The starting design is a 122-residue nanobody that lies across the strands of an ApaG domain-containing protein, reaching it with all three CDR loops.

Target sequence: MVTKVTKGIKISVETKFEGSIYREHQLFQAFSYTITIENLSKDTIQLLNRFWEIRDALKLPEYVEGEGVIGKKPVIPPQQKHSYSSGCLLSSPIGSMNGYYEMLNFSTGKTFKVSIPNFKLSAPFILN

Starting binder: QVQLQESGGGSVQPGGSLTLSCAASGYTFGLIHMGWFRQAPGKENEGVAAILLISGSATYADSVKGRFTISRDNAKDTVYLRMNSLKPEDTAIYYCASTRNPVFSKKTIDYWGQGTQVTVSS

Here is the predicted structure of the unmutated complex.
Amino acid sequence: MVTKVTKGIKISVETKFEGSIYREHQLFQAFSYTITIENLSKDTIQLLNRFWEIRDALKLPEYVEGEGVIGKKPVIPPQQKHSYSSGCLLSSPIGSMNGYYEMLNFSTGKTFKVSIPNFKLSAPFILN
Amino acid sequence: QVQLQESGGGSVQPGGSLTLSCAASGYTFGLIHMGWFRQAPGKENEGVAAILLISGSATYADSVKGRFTISRDNAKDTVYLRMNSLKPEDTAIYYCASTRNPVFSKKTIDYWGQGTQVTVSS
Repeated sequence: MVTKVTKGIKISVETKFEGSIYREHQLFQAFSYTITIENLSKDTIQLLNRFWEIRDALKLPEYVEGEGVIGKKPVIPPQQKHSYSSGCLLSSPIGSMNGYYEMLNFSTGKTFKVSIPNFKLSAPFILN
Repeated sequence: QVQLQESGGGSVQPGGSLTLSCAASGYTFGLIHMGWFRQAPGKENEGVAAILLISGSATYADSVKGRFTISRDNAKDTVYLRMNSLKPEDTAIYYCASTRNPVFSKKTIDYWGQGTQVTVSS
């Protein structure tokens, strides 16, 4: 688990190797991740967008952006948290993800960025 | 190229149940999310539920949480939406959607189905 705090917003990431998928002579390594966003600030915030960089050791970096799952834009009051899960398929047994969220502060009416800490995706079978 | 085919729509009385199916065909390898959006007359398209195909983790809109259940059968490249305790407000065209993207929102959807009508009325 990796954790980072930006402007009172705590981002924690847990990852899980879900297994290898072999189909039509192609092999992918499947990973899930769960992100917890905890609002340690005094202001209510809203998650608007997320921006990702996905690194696979065998491919060029990929960039992804969008709103939350099914278009959700969670509102997170002070001292509350929101968790969500997603996944990533890599062609290599090792890679990483990083990025940032765009948040709205309800007290200031302004948007701000919250960094997502870089987290590694590694299959357990490569650890020997 | 992926094709999504919905089925299981229809008419039901309030409090009733329906199960929608969405079968994916074509090059389905690498799909990350599948799920459902709906559009009621005069309203914008809204997300209903999504499932992370590799783990089975599900996300629901607040308006359907506790009433709807999304599930998957990866061997058949099919997802299901079991809709219980249906209300008139659930009346809409339900669209299956899928993406190869870790983000599952209207902006990131790669493939859309043609839609299936669900009508809840007495």

Every structure and binding change here is computed rather than measured. Residues are numbered sequentially along each chain, not by an antibody scheme, and all edits are to the binder.

In CDR1, Phe29 rests against target Arg23, Gln26 and Phe28. In CDR2, Leu52 covers target Ser86 and Gly87, while the binder's Ile54 meets target Glu18 and Ala30 through Ser32. CDR3 makes two hydrogen bonds involving backbone, from Pro102 to target Ser86 and from Phe104 to target Ile70. Salt bridges join binder Asp62, Asp77 and Lys107 to target Lys72, Arg23 and Glu65, respectively.

## Variant 1: positions 29 and 55

Carrying alanine in place of Phe29 and asparagine in place of Ser55, the binder is predicted to bind better than the starting design. Ala29 keeps target Arg23 but trades Gln26 and Phe28 for Glu24. Where serine only grazes target Glu18, Asn55 lies against it and forms a hydrogen bond, a natural pairing of amide and carboxylate. Binder Tyr60 loses its backbone hydrogen bond to target Lys72. Neither edit can take sole credit, and both enter the working design.

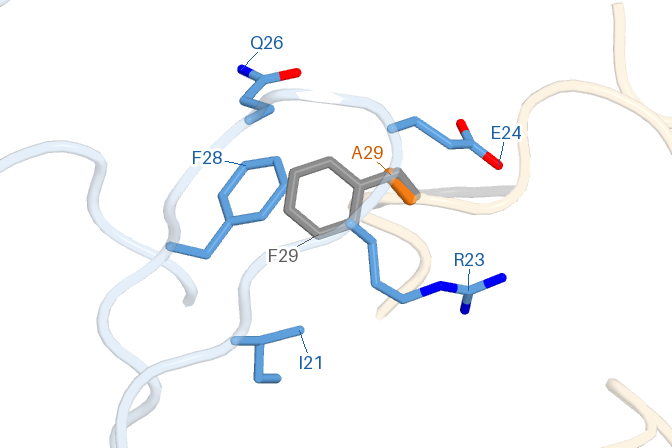
Alanine (orange) in place of Phe29 (gray), with target Arg23, Glu24, Gln26 and Phe28 in blue. Each close-up shows one of several predicted models, with close polar atoms joined by dashes; the discussion ignores those that don't recur across predictions.

## Variant 2: position 54

Should methionine stand in place of the binder's Ile54, recognition of the target is expected to improve. Methionine retains the contacts with target Glu18, Ala30, Phe31 and Ser32 and extends to Gly87 and Cys88. Its longer, unbranched side chain probably spans these strands more easily. Met54 is carried forward.

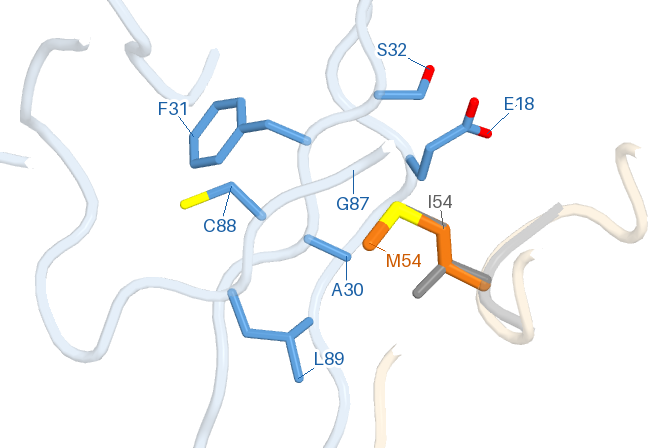
Methionine in place of binder Ile54, beside target Glu18, Ala30, Phe31, Ser32, Gly87 and Cys88.

## Variant 3: positions 50, 101 and 103

With phenylalanine in place of Ala50, methionine in place of Asn101 and glutamine in place of Val103, predicted affinity moves downward. Phe50 and Met101 add bulk but find no new partners, still meeting target Ile70 and Val64, respectively. Gln103 leaves target Val64 and hydrogen bonds to Arg50, Trp52 and the Gly66 backbone. Those bonds may not repay the cost of stripping water from an amide, though any of the three edits could be responsible. None is kept.

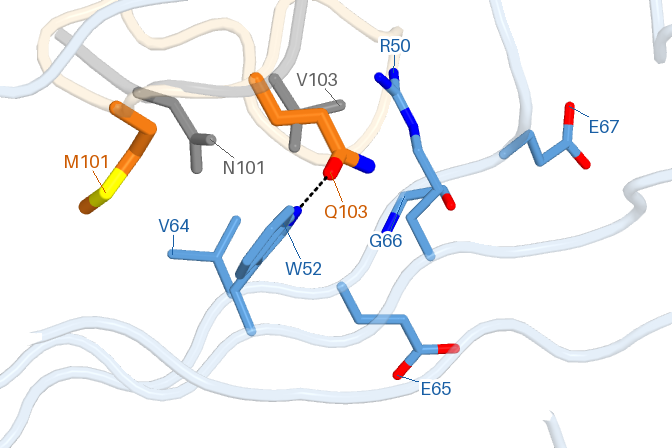
Glutamine in place of Val103 and methionine in place of Asn101, near target Arg50, Trp52, Val64 and Gly66.

## Variant 4: position 54

With valine in place of Met54, modelled binding weakens. Valine reaches only target Glu18 and Ala30, giving up Phe31, Ser32, Gly87 and Cys88. Since both valine and isoleucine trail methionine, this site seems to need length as well as hydrophobicity. Met54 stays.

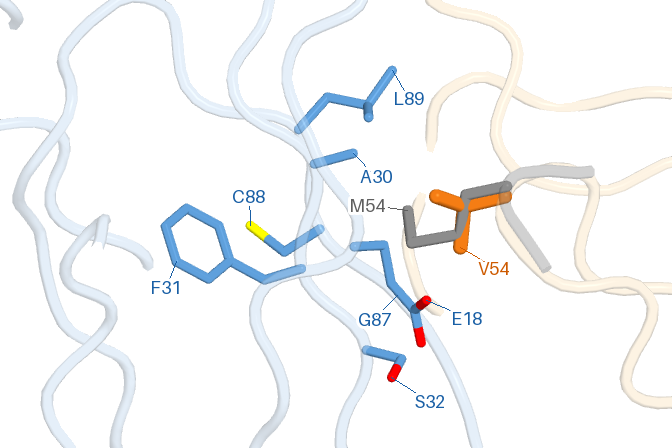
Valine in place of Met54, with target Glu18, Ala30, Phe31, Ser32, Gly87 and Cys88.

## Variant 5: position 50

Serine in place of Ala50 has essentially no computed effect on binding. Alanine's contact with target Ile70 fades to a graze, while binder Ser105 settles against target Glu67. The Ala50 contact appears to contribute little, and the working design is unchanged.

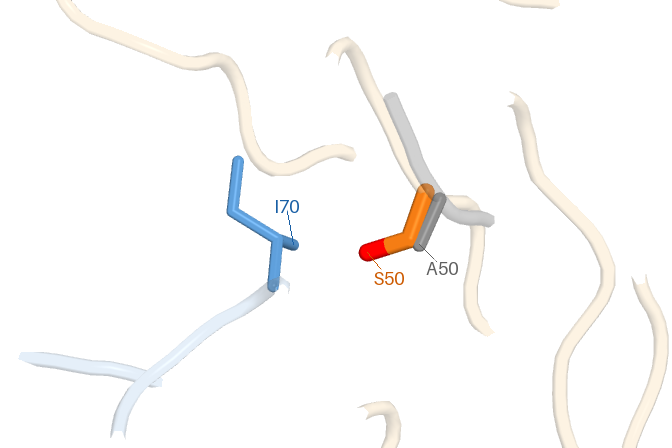
Serine in place of Ala50, near target Ile70.

## Variant 6: positions 30, 52 and 102

Together, threonine in place of Gly30, phenylalanine in place of Leu52 and valine in place of Pro102 are predicted to destabilize the complex greatly. Thr30 presses closer to target Phe28 and Leu89, Phe52 exchanges target Ser86 for Ser32, and Val102 adds target Trp52 and Cys88. Meanwhile, binder Thr28 and Ala29 lose their backbone hydrogen bonds to target Glu24, and Met54 loses target Phe31. Added bulk, or the loss of the distinctive backbone geometry of glycine and proline, may displace the loops. All three edits are dropped.

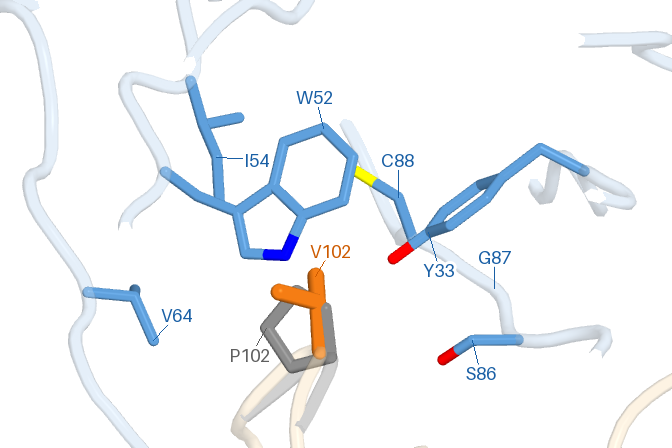
Valine in place of Pro102, among target Trp52, Ile54, Val64, Ser86 and Cys88.

## Variant 7: position 107

Carrying glycine in place of Lys107, the binder is predicted to bind much like the working design. Despite its salt bridge in the starting design, the lysine has no stable target partner at this stage, and glycine has none either. That probably explains the indifference. Lys107 remains.

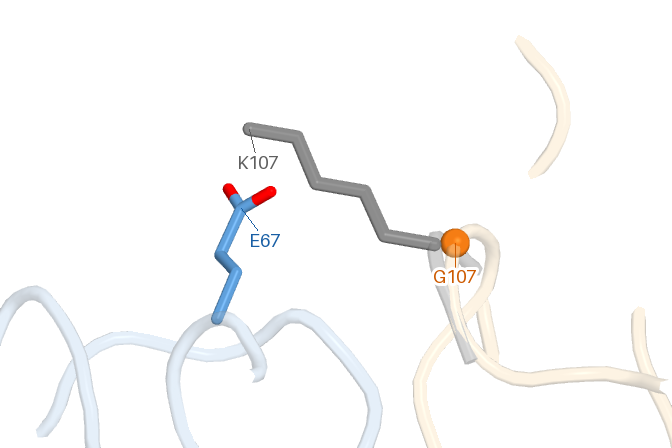
Glycine in place of Lys107, with target Glu67.

## Variant 8: positions 55 and 103

Should alanine go in place of Asn55 and glutamine in place of Val103, recognition is expected to continue largely unaltered. Ala55 gives up the hydrogen bond to target Glu18. Gln103 keeps target Arg50 and Gly66 but loses Val64, this time without forming hydrogen bonds. Other contacts shift both ways, with binder Thr59 gaining target Val69 and Lys72 and binder Leu52 losing target Gly87. Neither Asn55 nor Val103 looks indispensable, although opposing effects could cancel. The edits are not adopted.

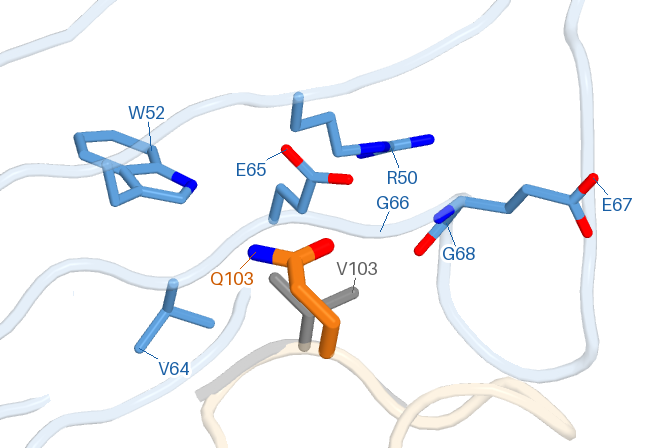
Glutamine in place of Val103, near target Arg50, Val64 and Gly66.

## Variant 9: position 105

With threonine in place of Ser105, computed affinity hardly moves. Serine only skims target Gly66 and Glu67, whereas threonine, with its extra methyl group, rests on Glu67. Binder Ala50 also loses target Ile70. These seem to be minor exchanges, and Ser105 stays.

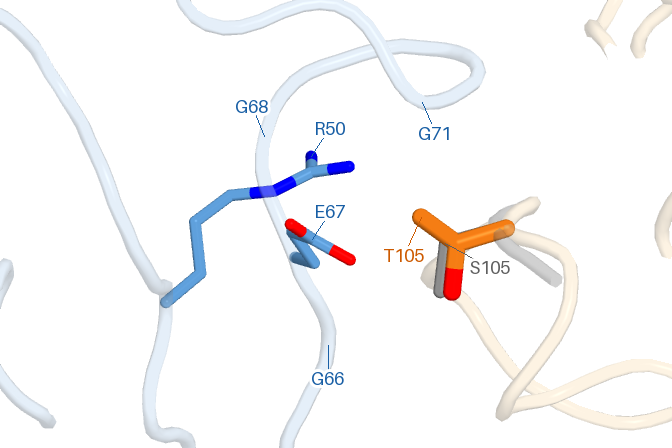
Threonine in place of Ser105, beside target Gly66, Glu67 and Gly68.

## Variant 10: positions 54, 55 and 108

With isoleucine in place of Met54, glycine in place of Asn55 and alanine in place of Thr108, predicted binding weakens sharply. The isoleucine picks up target Leu89 but loses Phe31, Ser32 and Cys88. Gly55 lacks the hydrogen bond to target Glu18, and Ala108 loses a faint contact with target Glu65 and Gly66. Variant 2 suggests that removing methionine explains some of the drop, and a glycine next door may loosen CDR2 further. None of this is carried forward.

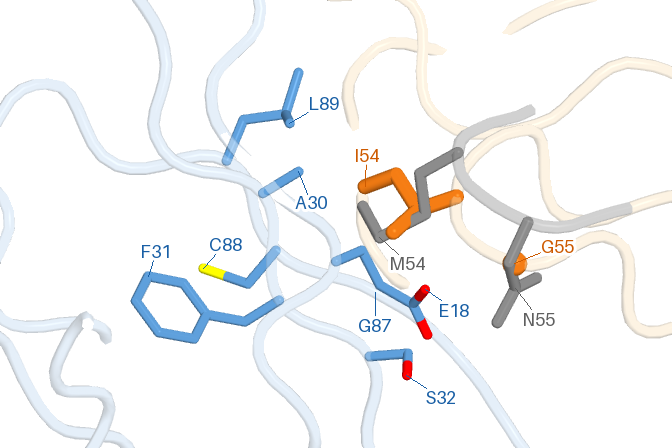
Isoleucine in place of Met54 and glycine in place of Asn55, with target Glu18, Phe31, Ser32, Cys88 and Leu89.

## Variant 11: position 26

Alanine in place of Gly26 is about neutral for modelled binding. Either residue merely brushes target Glu24, and binder Tyr27 swaps its packing against that glutamate for a backbone hydrogen bond. Position 26 appears peripheral, and the glycine is retained.

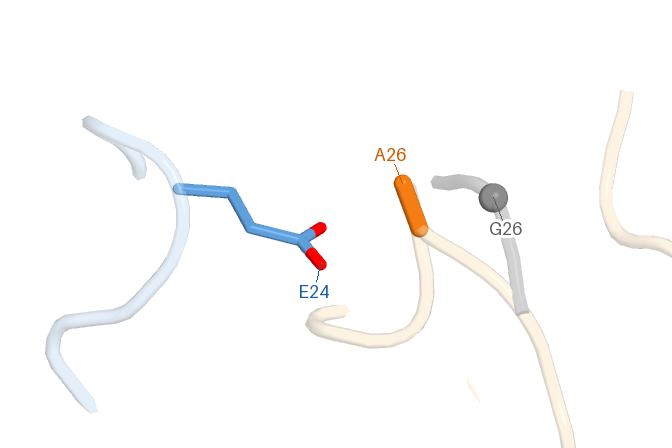
Alanine in place of Gly26, near target Glu24.

## Variant 12: position 30

The predicted outcome of leucine in place of Gly30 is a less stable complex. Glycine lightly touches target Phe28 and Leu89, while leucine sits against Phe28, and binder Ser105 gains target Glu67. These contacts do not explain the decline. CDR1 may need glycine's small size or backbone freedom here, and Gly30 stays.

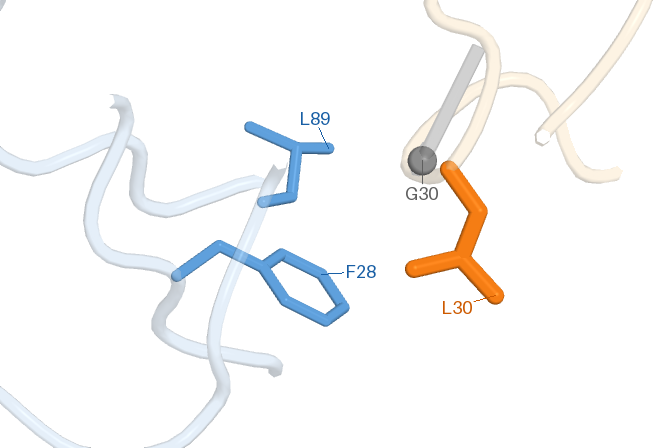
Leucine in place of Gly30, with target Phe28 and Leu89.

## Variant 13: positions 26 and 102

Carrying methionine in place of Gly26 and arginine in place of Pro102, the binder is expected to bind about as well as the working design. Met26 still scarcely reaches target Glu24. Arg102 keeps target Ile54 and the backbone hydrogen bond to Ser86, and trades packing against target Val64 for a salt bridge with Glu62. Binder His33 loses its own hydrogen bond to target Ser86. The new charge pair may simply offset the losses, and neither edit is kept.

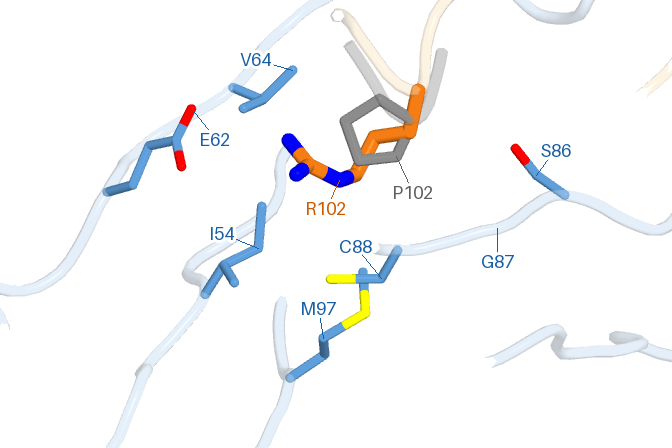
Arginine in place of Pro102, among target Ile54, Glu62, Val64 and Ser86.

## Variant 14: positions 29 and 107

Should leucine stand in place of Ala29 and glycine in place of Lys107, recognition is predicted to deteriorate. Position 107 has no lasting contact either way, and its edit is neutral alone, which points to Leu29. Leucine touches target Ile21, Arg23, Gln26 and Phe28, but binder positions 28 and 29 lose their backbone hydrogen bonds to target Glu24. A small residue probably lets CDR1 approach that glutamate, which also fits variant 1, where phenylalanine is removed. Both edits are set aside.

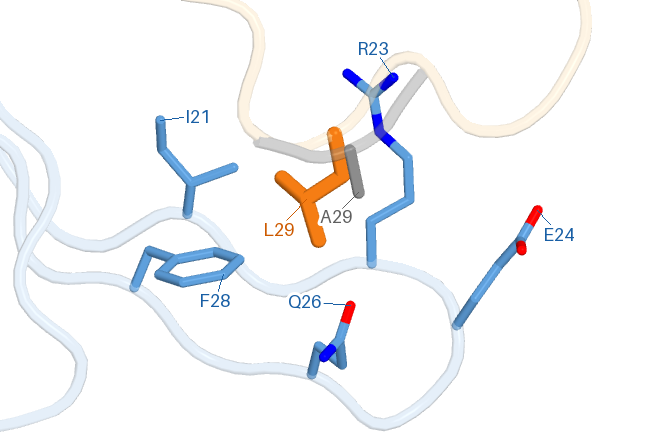
Leucine in place of Ala29, with target Ile21, Arg23, Glu24, Gln26 and Phe28.

## Variant 15: position 52

With valine in place of Leu52, computed affinity falls. Leucine covers target Ser86 and Gly87, whereas valine reaches only Ser86. A glycine leaves its strand's backbone open to close packing, and valine seems too short to take advantage. Binder Ile32 picks up target Gly87, apparently without making up the difference. Leu52 stays.

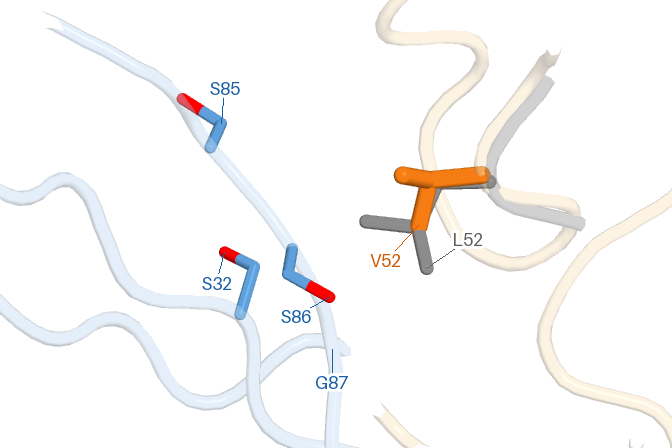
Valine in place of Leu52, beside target Ser86 and Gly87.

## Variant 16: positions 32, 101 and 108

With threonine in place of Ile32, tryptophan in place of Asn101 and asparagine in place of Thr108, predicted binding improves. Where Asn101 meets only target Val64, the broad indole ring also covers target Ile54 and Glu62, a plausible match for this partly hydrophobic strand surface. Asn108 turns a glancing contact into a hydrogen bond with the backbone of target Glu65. Thr32 keeps target Leu89 but releases Cys88.

Elsewhere, binder Arg100 gains a salt bridge with target Glu62, while hydrogen bonds from binder Thr28 to target Glu24 and from binder His33 to target Ser86 disappear. No variant isolates the source of the gain, so all three edits join the working design as a set.

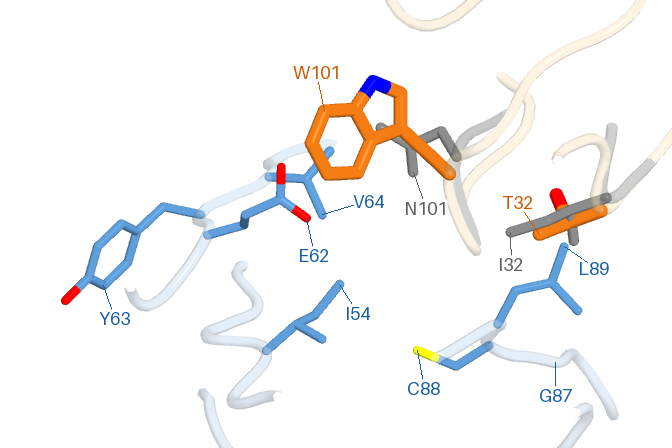
Tryptophan in place of Asn101 and threonine in place of Ile32, with target Ile54, Glu62, Val64, Cys88 and Leu89.

## Variant 17: positions 52, 59 and 107

Glutamate in place of Leu52, serine in place of Thr59 and tyrosine in place of Lys107 are together strongly unfavorable for predicted binding. In the working design, Leu52 covers target Ser86 and Gly87, Thr59 lies against target Val69, Ile70 and Lys72, and Lys107 again pairs with target Glu65. The variant cannot be placed reliably on the target, so its contacts are unknown. Burying a charge at position 52 is one possible cause, as is losing the salt bridge. The edits are discarded.

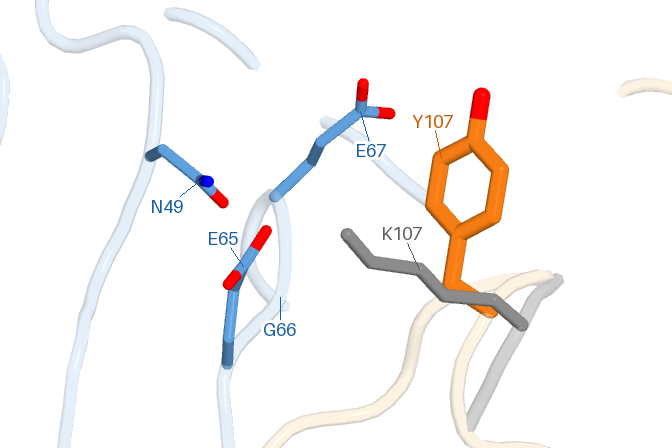
Tyrosine in place of Lys107, laid onto the working design's pose near target Asn49, Glu65, Gly66 and Glu67.

## The resulting design

The best design overall is variant 16, which differs from the start by Ala29, Thr32, Met54, Asn55, Trp101 and Asn108. It is predicted to bind far better than the starting design, and its interface is modelled with confidence.

Final binder: QVQLQESGGGSVQPGGSLTLSCAASGYTAGLTHMGWFRQAPGKENEGVAAILLMNGSATYADSVKGRFTISRDNAKDTVYLRMNSLKPEDTAIYYCASTRWPVFSKKNIDYWGQGTQVTVSS

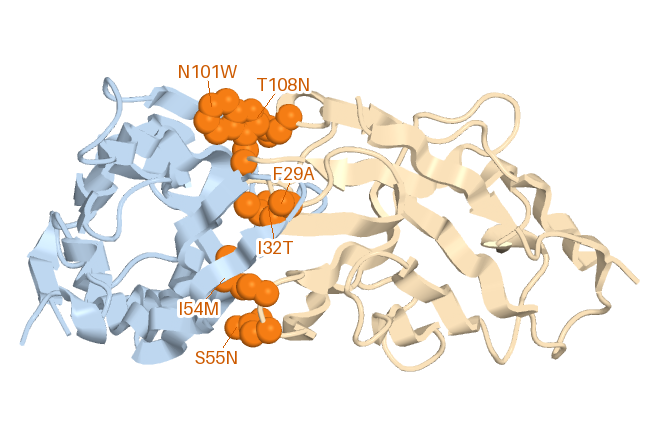
The whole final complex, with the target in pale blue, the binder in pale orange and the side chains that differ from the start as orange spheres.

## What this target wants

In CDR2, the predictions favor hydrophobic side chains long enough to reach target Gly87: methionine at binder position 54 and leucine at 52. Single edits support both choices. Asn55 offers a hydrogen bond to target Glu18, though it may be dispensable. In CDR1 they favor small residues, alanine at 29 and glycine at 30, with the backbone close to target Glu24.

In CDR3, the favored arrangement puts a large aromatic at 101 over target Ile54 and Val64 and an amide at 108 by the backbone of target Glu65, both tested only alongside Thr32. Binder Pro102 and Phe104 hold their hydrogen bonds to target Ser86 and Ile70 in both the starting and final designs. Charges are complementary, with binder Arg100 and Lys107 facing target Glu62 and Glu65, and binder Asp62 and Asp77 facing target Lys72 and Arg23.

The predictions disfavor valine at binder positions 52 and 54, isoleucine at 54, and leucine at 29 or 30. Phenylalanine or glutamate at 52 and glycine at 55 deserve caution, although each appears only within a group of edits. The changes tried at 26 and 105 bring no predicted gain, and extra contacts are a poor bargain when CDR1 loses both of its backbone hydrogen bonds to target Glu24.